# Mutational analysis of a nanobody designed against a Streptosporangiales thioredoxin-like protein

The target was a thiol-disulfide isomerase or thioredoxin from Streptosporangiales.

Target sequence: MTGPTIDEIGGPRGERATLVLFSTAFCAPCRATRRVLNEVAAIVSGVAVVEVDAESRLDLVRGLDVTSTPTVLVLDGAGAIVKRASGQPRKIDVIAALGAV

Starting nanobody, numbered sequentially rather than by an antibody scheme: EVKLVESGGGLVQPGGSLRLSCAASGSISRFLVMGWYRQTPGKQRDLVADIHSDGSIKYGDSVKGRFTISRDNTKNTVYLQMNSLKPEDTAVYYCYGLDKQNRFYWGQGTQVTVSS

Predicted starting complex, target first:
Amino acid sequence: MTGPTIDEIGGPRGERATLVLFSTAFCAPCRATRRVLNEVAAIVSGVAVVEVDAESRLDLVRGLDVTSTPTVLVLDGAGAIVKRASGQPRKIDVIAALGAV
Amino acid sequence: EVKLVESGGGLVQPGGSLRLSCAASGSISRFLVMGWYRQTPGKQRDLVADIHSDGSIKYGDSVKGRFTISRDNTKNTVYLQMNSLKPEDTAVYYCYGLDKQNRFYWGQGTQVTVSS
Repeated sequence: MTGPTIDEIGGPRGERATLVLFSTAFCAPCRATRRVLNEVAAIVSGVAVVEVDAESRLDLVRGLDVTSTPTVLVLDGAGAIVKRASGQPRKIDVIAALGAV
Repeated sequence: EVKLVESGGGLVQPGGSLRLSCAASGSISRFLVMGWYRQTPGKQRDLVADIHSDGSIKYGDSVKGRFTISRDNTKNTVYLQMNSLKPEDTAVYYCYGLDKQNRFYWGQGTQVTVSS
């Protein structure tokens, strides 16, 4: 069985890249990660941030093999996943990942 | 490592009832969320029900009013009571958990078939 496609994530897509955050309501590092991603999107043009509530989207969690929260996916302009990070990323690492898109 | 094992699936007639169990190999107090989702052949996965550590419960729209989730901390087990079963409830039912370290756990699934 194939899991859900990236198109099923929904939300705004960035012209350059999309940062997808998987989170839950009970996850303190998820809130810190959200702040980091929003700060990066404010600096780097063409970047959208999409937050997925993992409890509401278990189809995506299982289908994309998201094993923990937070998890951040970096999508390029075409919607392909080019990077994945588990746990709270450092701001510099997010910026570096966007440089590779 | 903690394992989740489902049981209680089977074949049942429309209008019948089944009770699914999800036994954890350790204390279920380690979980922020435990619950059930199902996979219908050829269709997408959908949430059936889950229960949070604070006691709040969420049900999928298609099962609300017919299914009841509960937990027994002394037996480290989460239950799904399924009443008024319909053919469209036929699916593999999976137990899942989210622990306090924000890690997901999945059971192996148990088949429920509702057919005359």

All structures and effects were computed rather than measured, with each outcome drawn from a comparison of predicted interfaces.

## 1. L98W

With L98W, the binder was predicted to bind the target much more tightly. In CDR3, L98 had packed against target T24, whereas W98 lay against target F26 and E55. The broad indole ring probably covered this surface more fully than leucine could. In the binder framework, Y94 took over from Y37 as the hydrogen-bond partner of target R62. This mutant became the template for further mutation.

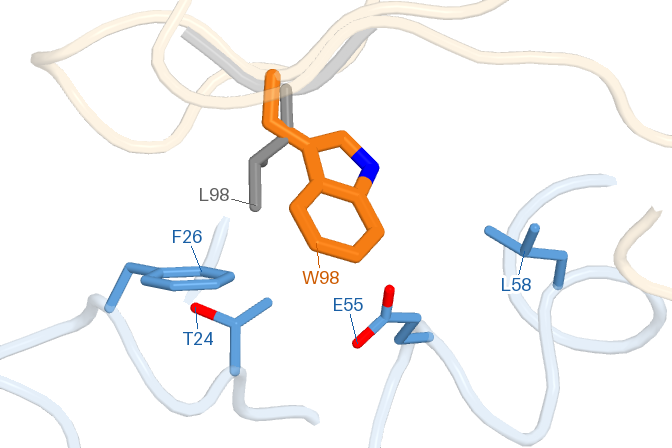
L98W is shown with target T24, F26, E55 and L58, with the old side chain gray, the new one orange and target residues blue. Here and below, any dashes link polar atoms that lie close in one sampled model; a bond that most other predictions lack is treated as absent in the text.

## 2. V33I

When V33I was applied, the modelled interaction weakened. V33 in CDR1 had rested on target F26, but I33 lost that contact and only grazed target E55, suggesting that the longer side chain fitted poorly beside the aromatic ring. New contacts from binder W98 and N102 to target T24 did not compensate, and the template was retained.

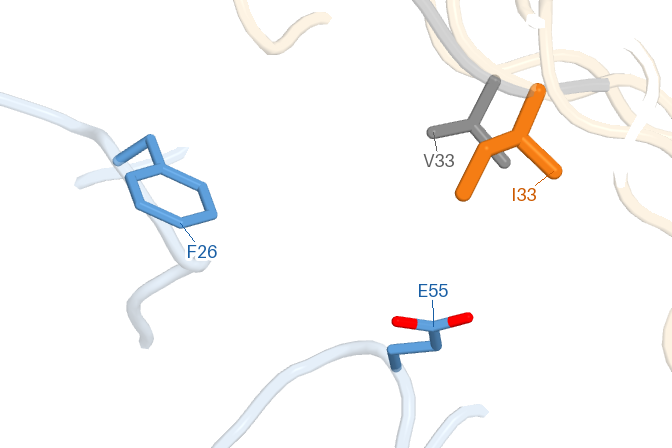
V33I is shown with target F26 and E55.

## 3. Y96R/F104D

The prediction was that Y96R/F104D left binding about unchanged. In CDR3, Y96 had packed against target L58, while F104 had lain across target T24, A54, V61 and V66 to T69, with a backbone hydrogen bond to T67. With both rings replaced by charged groups, the binder adopted a different pose, in which R96 brushed target P12 and D104 brushed target G11 and P12. These contacts did not explain the neutral result, which offered no evidence that the original site tolerated such charges. The template was kept.

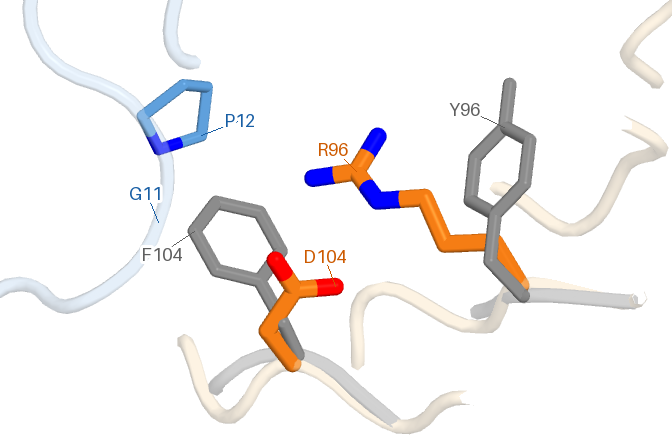
Y96R/F104D is shown with target G11 and P12, with the old binder laid onto the new pose.

## 4. H52F/R103P

Following H52F/R103P, the target was expected to be bound far less well than by the template. H52 in CDR2 had contacted target F26, and R103 in CDR3 had only skimmed target T67 and S68. The mutant could not be placed reliably. Proline may have distorted the backbone between binder N102 and F104, which both hydrogen-bonded to the target main chain, although the loss of the polar histidine could also have mattered. Both mutations were discarded.

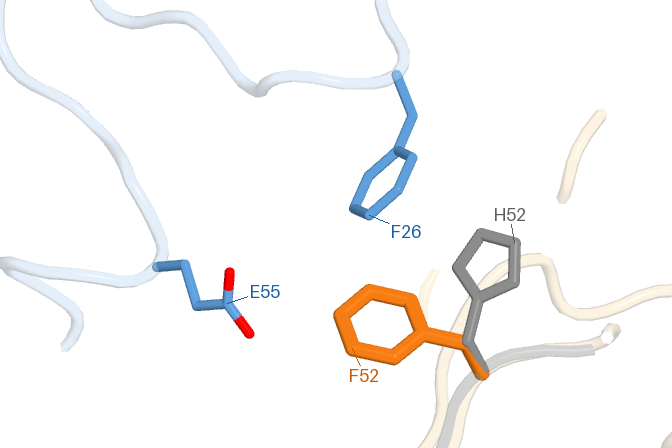
H52F is shown with target F26 and E55, with the mutant laid onto the template's pose.

## 5. L32F/R103K

For L32F/R103K, the computed outcome was, in a word, better. F32 in CDR1 kept the contact that leucine had made with target F26, now between aromatic rings, while K103 remained as peripheral to target T67 and S68 as arginine had been. Elsewhere, binder H52 gained a hydrogen bond to target E55, and binder L47 and W98 gained packing against target L58 and A54, respectively. Aromatic pairing was a plausible contributor, but neither mutation was tested alone. The pair was carried into the template.

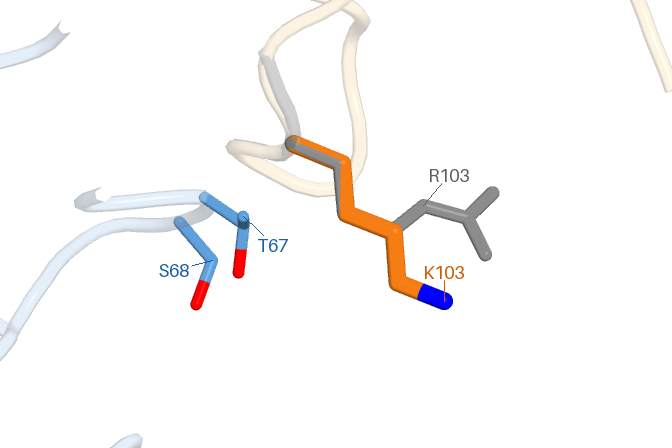
R103K is shown with target T67 and S68.

## 6. V33S/K58E

Predicted affinity after V33S/K58E was much lower. Binder V33 had packed against target F26, and K58 in CDR2 had formed a salt bridge with target E55. No trustworthy complex emerged for the mutant. Serine offered less nonpolar surface to the ring, and glutamate would have put a negative charge beside another, so either could have been responsible. The template stayed as it was.

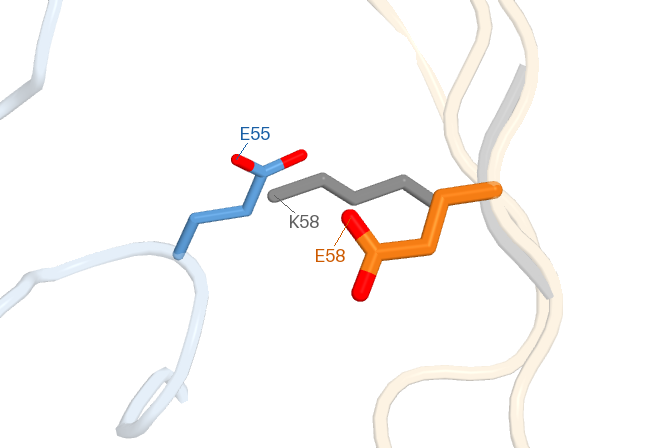
K58E is shown with target E55, with the mutant laid onto the template's pose.

## 7. W98Y/N102Q

With W98Y/N102Q, the binder appeared in the model to hold the target more tightly. W98 had packed against target T24, A54, E55 and L58. Y98 instead packed against target T24 and T69 and hydrogen-bonded to both, a good chemical match for threonines, which carry a methyl and a hydroxyl group. Q102 preserved the asparagine's contact with target C27 and its backbone bond to target T69. The tyrosine's new bonds probably outweighed some lost packing by binder L47 and F104, though its effect was not isolated. This mutant became the template.

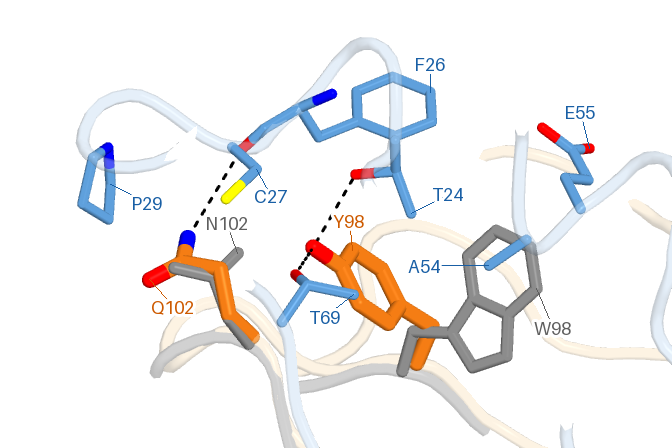
W98Y/N102Q is shown with target T24, F26, C27, P29, A54, E55 and T69.

## 8. Y96F/Y98N

When Y96F/Y98N was introduced, predicted binding weakened sharply, and the pose became uncertain. Phenylalanine retained a ring like the one Y96 had placed against target L58. Asparagine was the more drastic change, being polar but probably too short to replace the packing and hydrogen bonds of Y98 at target T24 and T69. Neither mutation was kept.

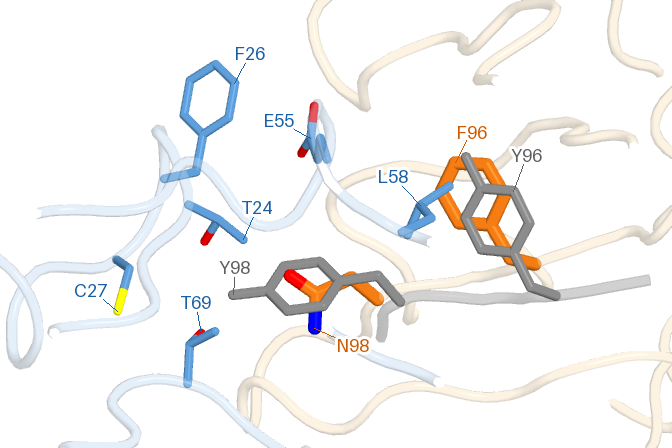
Y96F/Y98N is shown with target T24, F26, C27, E55, L58 and T69.

## 9. Y98L/K103R

The calculations suggested that Y98L/K103R weakened binding greatly. L98 still touched target T24 but could not hydrogen-bond to it or to target T69, and binder H52 lost contact with target F26. Binder Q102 gained hydrogen bonds to both threonines without rescuing the result. Since R103, like lysine, hardly reached target T67 and S68, loss of the tyrosine was the likelier cause. The template was unchanged.

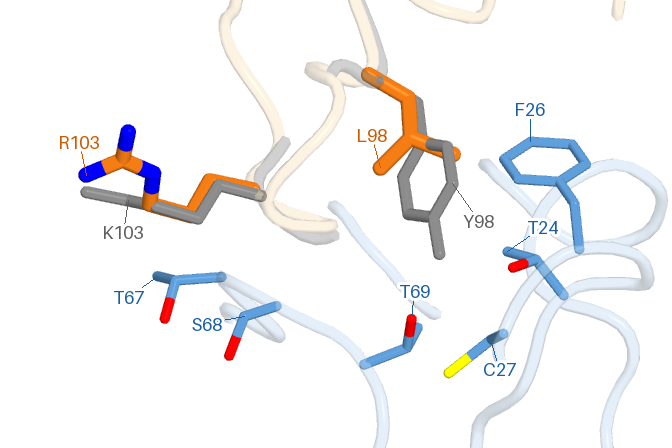
Y98L/K103R is shown with target T24, F26, C27, T67, S68 and T69.

## 10. F32Y/Y98F

Following F32Y/Y98F, the target was predicted to be held far more weakly than by the template. Y32 stayed against target F26, although binder V33 lost its contact there. F98 packed against target T24 and F26 but, lacking a hydroxyl, lost the hydrogen bonds to target T24 and T69. This suggested that a phenyl ring alone was insufficient at position 98, though Y32 may have contributed. The mutant was set aside.

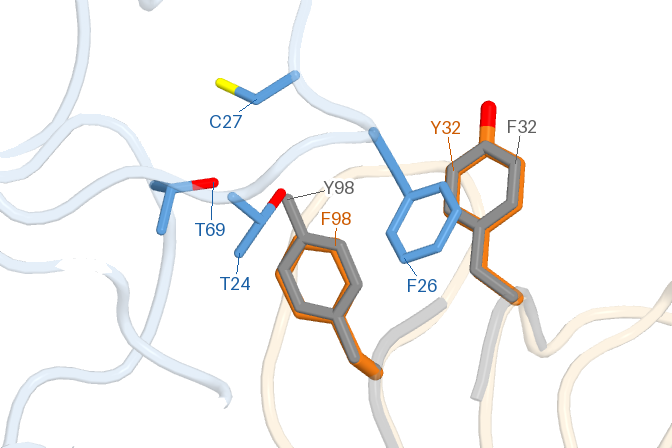
F32Y/Y98F is shown with target T24, F26, C27 and T69.

## 11. F32H/Q102L

The predicted effect of F32H/Q102L was, in short, an improvement. H32 maintained ring contact with target F26. L102 kept the packing against target C27 and the backbone bond to target T69, which requires no polar side chain, and it also reached target P29. Leucine probably suited this nonpolar cysteine and proline patch better than glutamine, although the credit could not be divided. Both mutations entered the template.

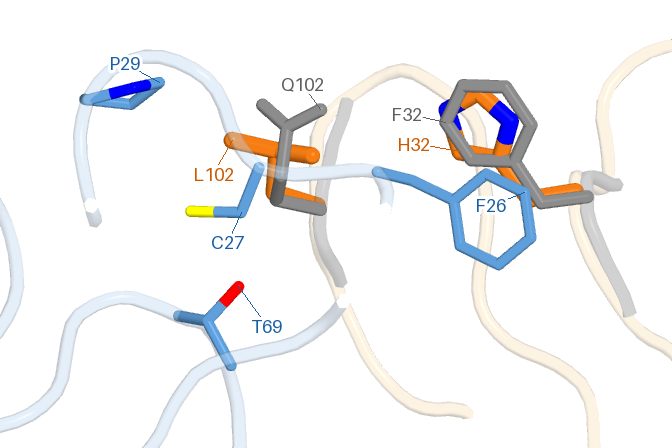
F32H/Q102L is shown with target F26, C27, P29 and T69.

## 12. Y98F/F104L

Computed affinity after Y98F/F104L fell steeply, and no dependable pose was found. In the template, F104 had spanned target A54, V61 and T67 to T69, a surface that leucine would probably fill less completely. The mutant also lacked the Y98 hydroxyl that bonded to target T24 and T69, so the role of the F104 ring could not be separated. The template was retained.

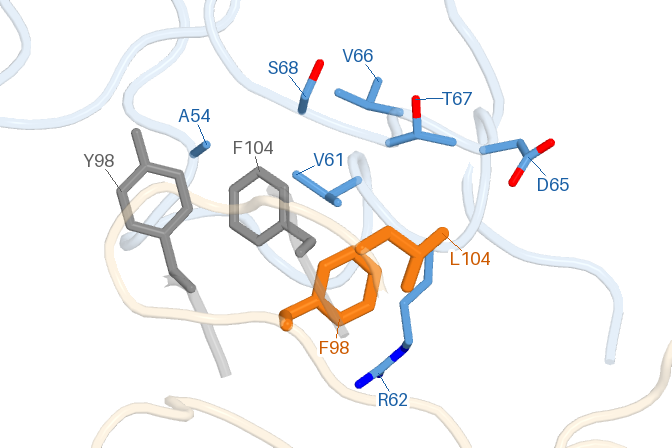
Y98F/F104L is shown with target A54, V61, R62, D65, V66, T67 and S68.

## 13. H52R/Y98L

With H52R/Y98L, the modelled binder bound much less tightly. R52 still packed against target F26 and replaced the histidine's hydrogen bond to target E55 with a salt bridge. L98 touched target T24 and F26 but lost the tyrosine's hydrogen bonds, and binder Y37 and Y94 lost their respective packing and hydrogen bond with target R62. Any benefit from the charge pair was apparently too small to offset these losses, and the mutant was dropped.

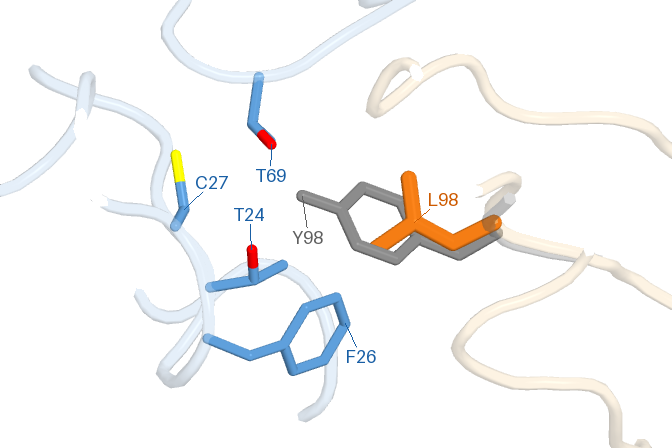
Y98L is shown with target T24, F26, C27 and T69.

## 14. H52N/Y98S

When H52N/Y98S was applied, the predicted interaction weakened markedly, leaving the binder's position unresolved. Both replacements could form hydrogen bonds, but they removed rings that had packed against target F26. Serine's hydroxyl was also probably too close to the backbone to reach target T24 and T69. The template stood.

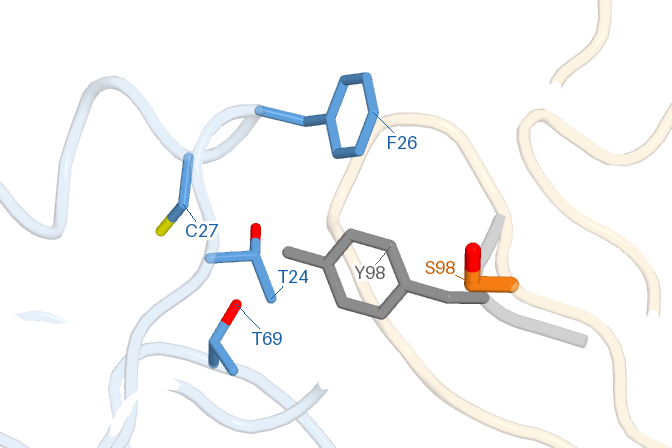
Y98S is shown with target T24, F26, C27 and T69, with the mutant laid onto the template's pose.

## 15. Y98K/L102M

The model indicated that Y98K/L102M greatly weakened binding, and it gave no convincing complex. Lysine would have brought a flexible, charged chain to the uncharged target T24, F26 and T69. Methionine preserved the nonpolar character that L102 had presented to target C27 and P29, making it the less likely cause. Neither mutation was carried forward.

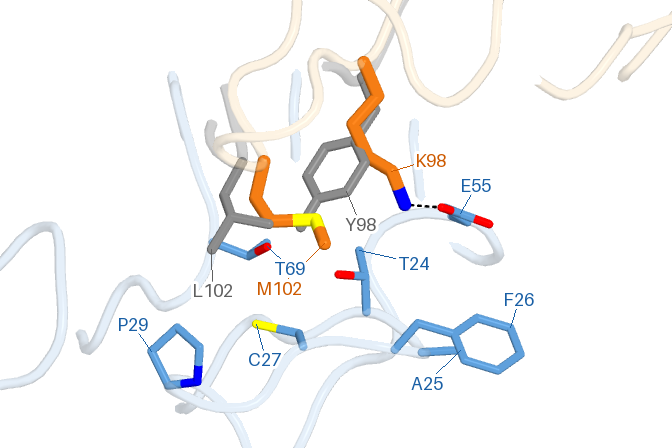
Y98K/L102M is shown with target T24, A25, F26, C27, P29, E55 and T69.

## 16. H32L/Y96L

Following H32L/Y96L, the target was expected to be bound much more poorly than by the template. L32 and L96 still contacted target F26 and L58, respectively, but binder Y37 no longer packed against target R62, and binder Y94 lost its hydrogen bond to it. Exchanging the rings for leucines may have shifted the framework, although the local contacts did not account for so large a decline. The template was kept.

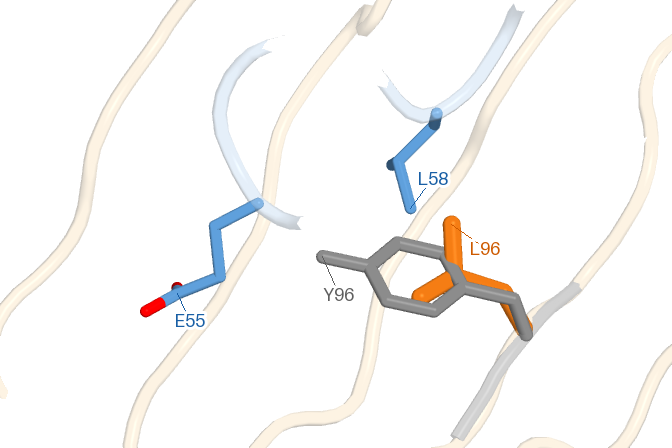
Y96L is shown with target E55 and L58.

## Final design and target preferences

The best design was mutant 11, which differed from the starting nanobody by L32H/L98Y/N102L/R103K. It was predicted to bind far better than the start, with a confidently modelled interface.

Final sequence: EVKLVESGGGLVQPGGSLRLSCAASGSISRFHVMGWYRQTPGKQRDLVADIHSDGSIKYGDSVKGRFTISRDNTKNTVYLQMNSLKPEDTAVYYCYGYDKQLKFYWGQGTQVTVSS

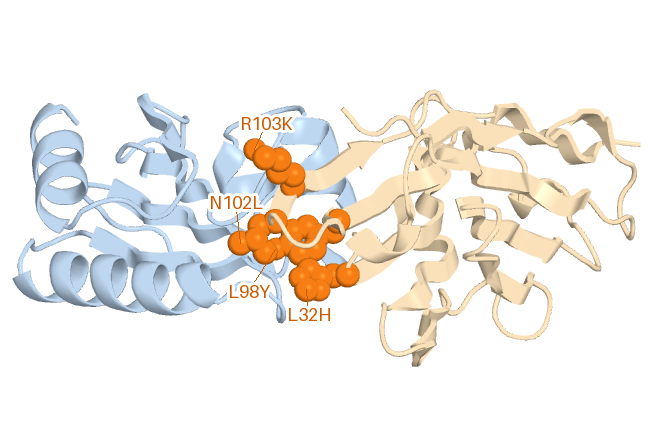
The final complex is shown with the target pale blue, the binder pale orange and the side chains that differ from the start as orange spheres.

The predictions favored a CDR3 anchored on the target's loops. At binder position 98, they favored tyrosine, which combined packing with hydrogen bonds to target T24 and T69. Every mutant that replaced it fared far worse, although each carried a second mutation. Binder L102 and F104 made backbone bonds to target T69 and T67, with leucine covering target C27 and P29 and phenylalanine reaching target A54 and V61. The intervening position 103 made little contact.

Around target F26, the favored arrangement was a ring at binder position 32, valine at 33 and histidine at 52. Target E55 paired with binder H52 and K58, while the like charge of binder D50 nearby remained an untested liability. Binder Y96, Y37 and W106 covered target L58, and the framework engaged target D59 and R62 through Y37, R45, Y94 and W106.

The predictions disfavored isoleucine at binder position 33. On the evidence of paired mutations, they also argued against losing the ring or hydroxyl at 98, placing an acidic residue opposite target E55, introducing proline at 103, and exchanging interface rings for leucine or small polar side chains.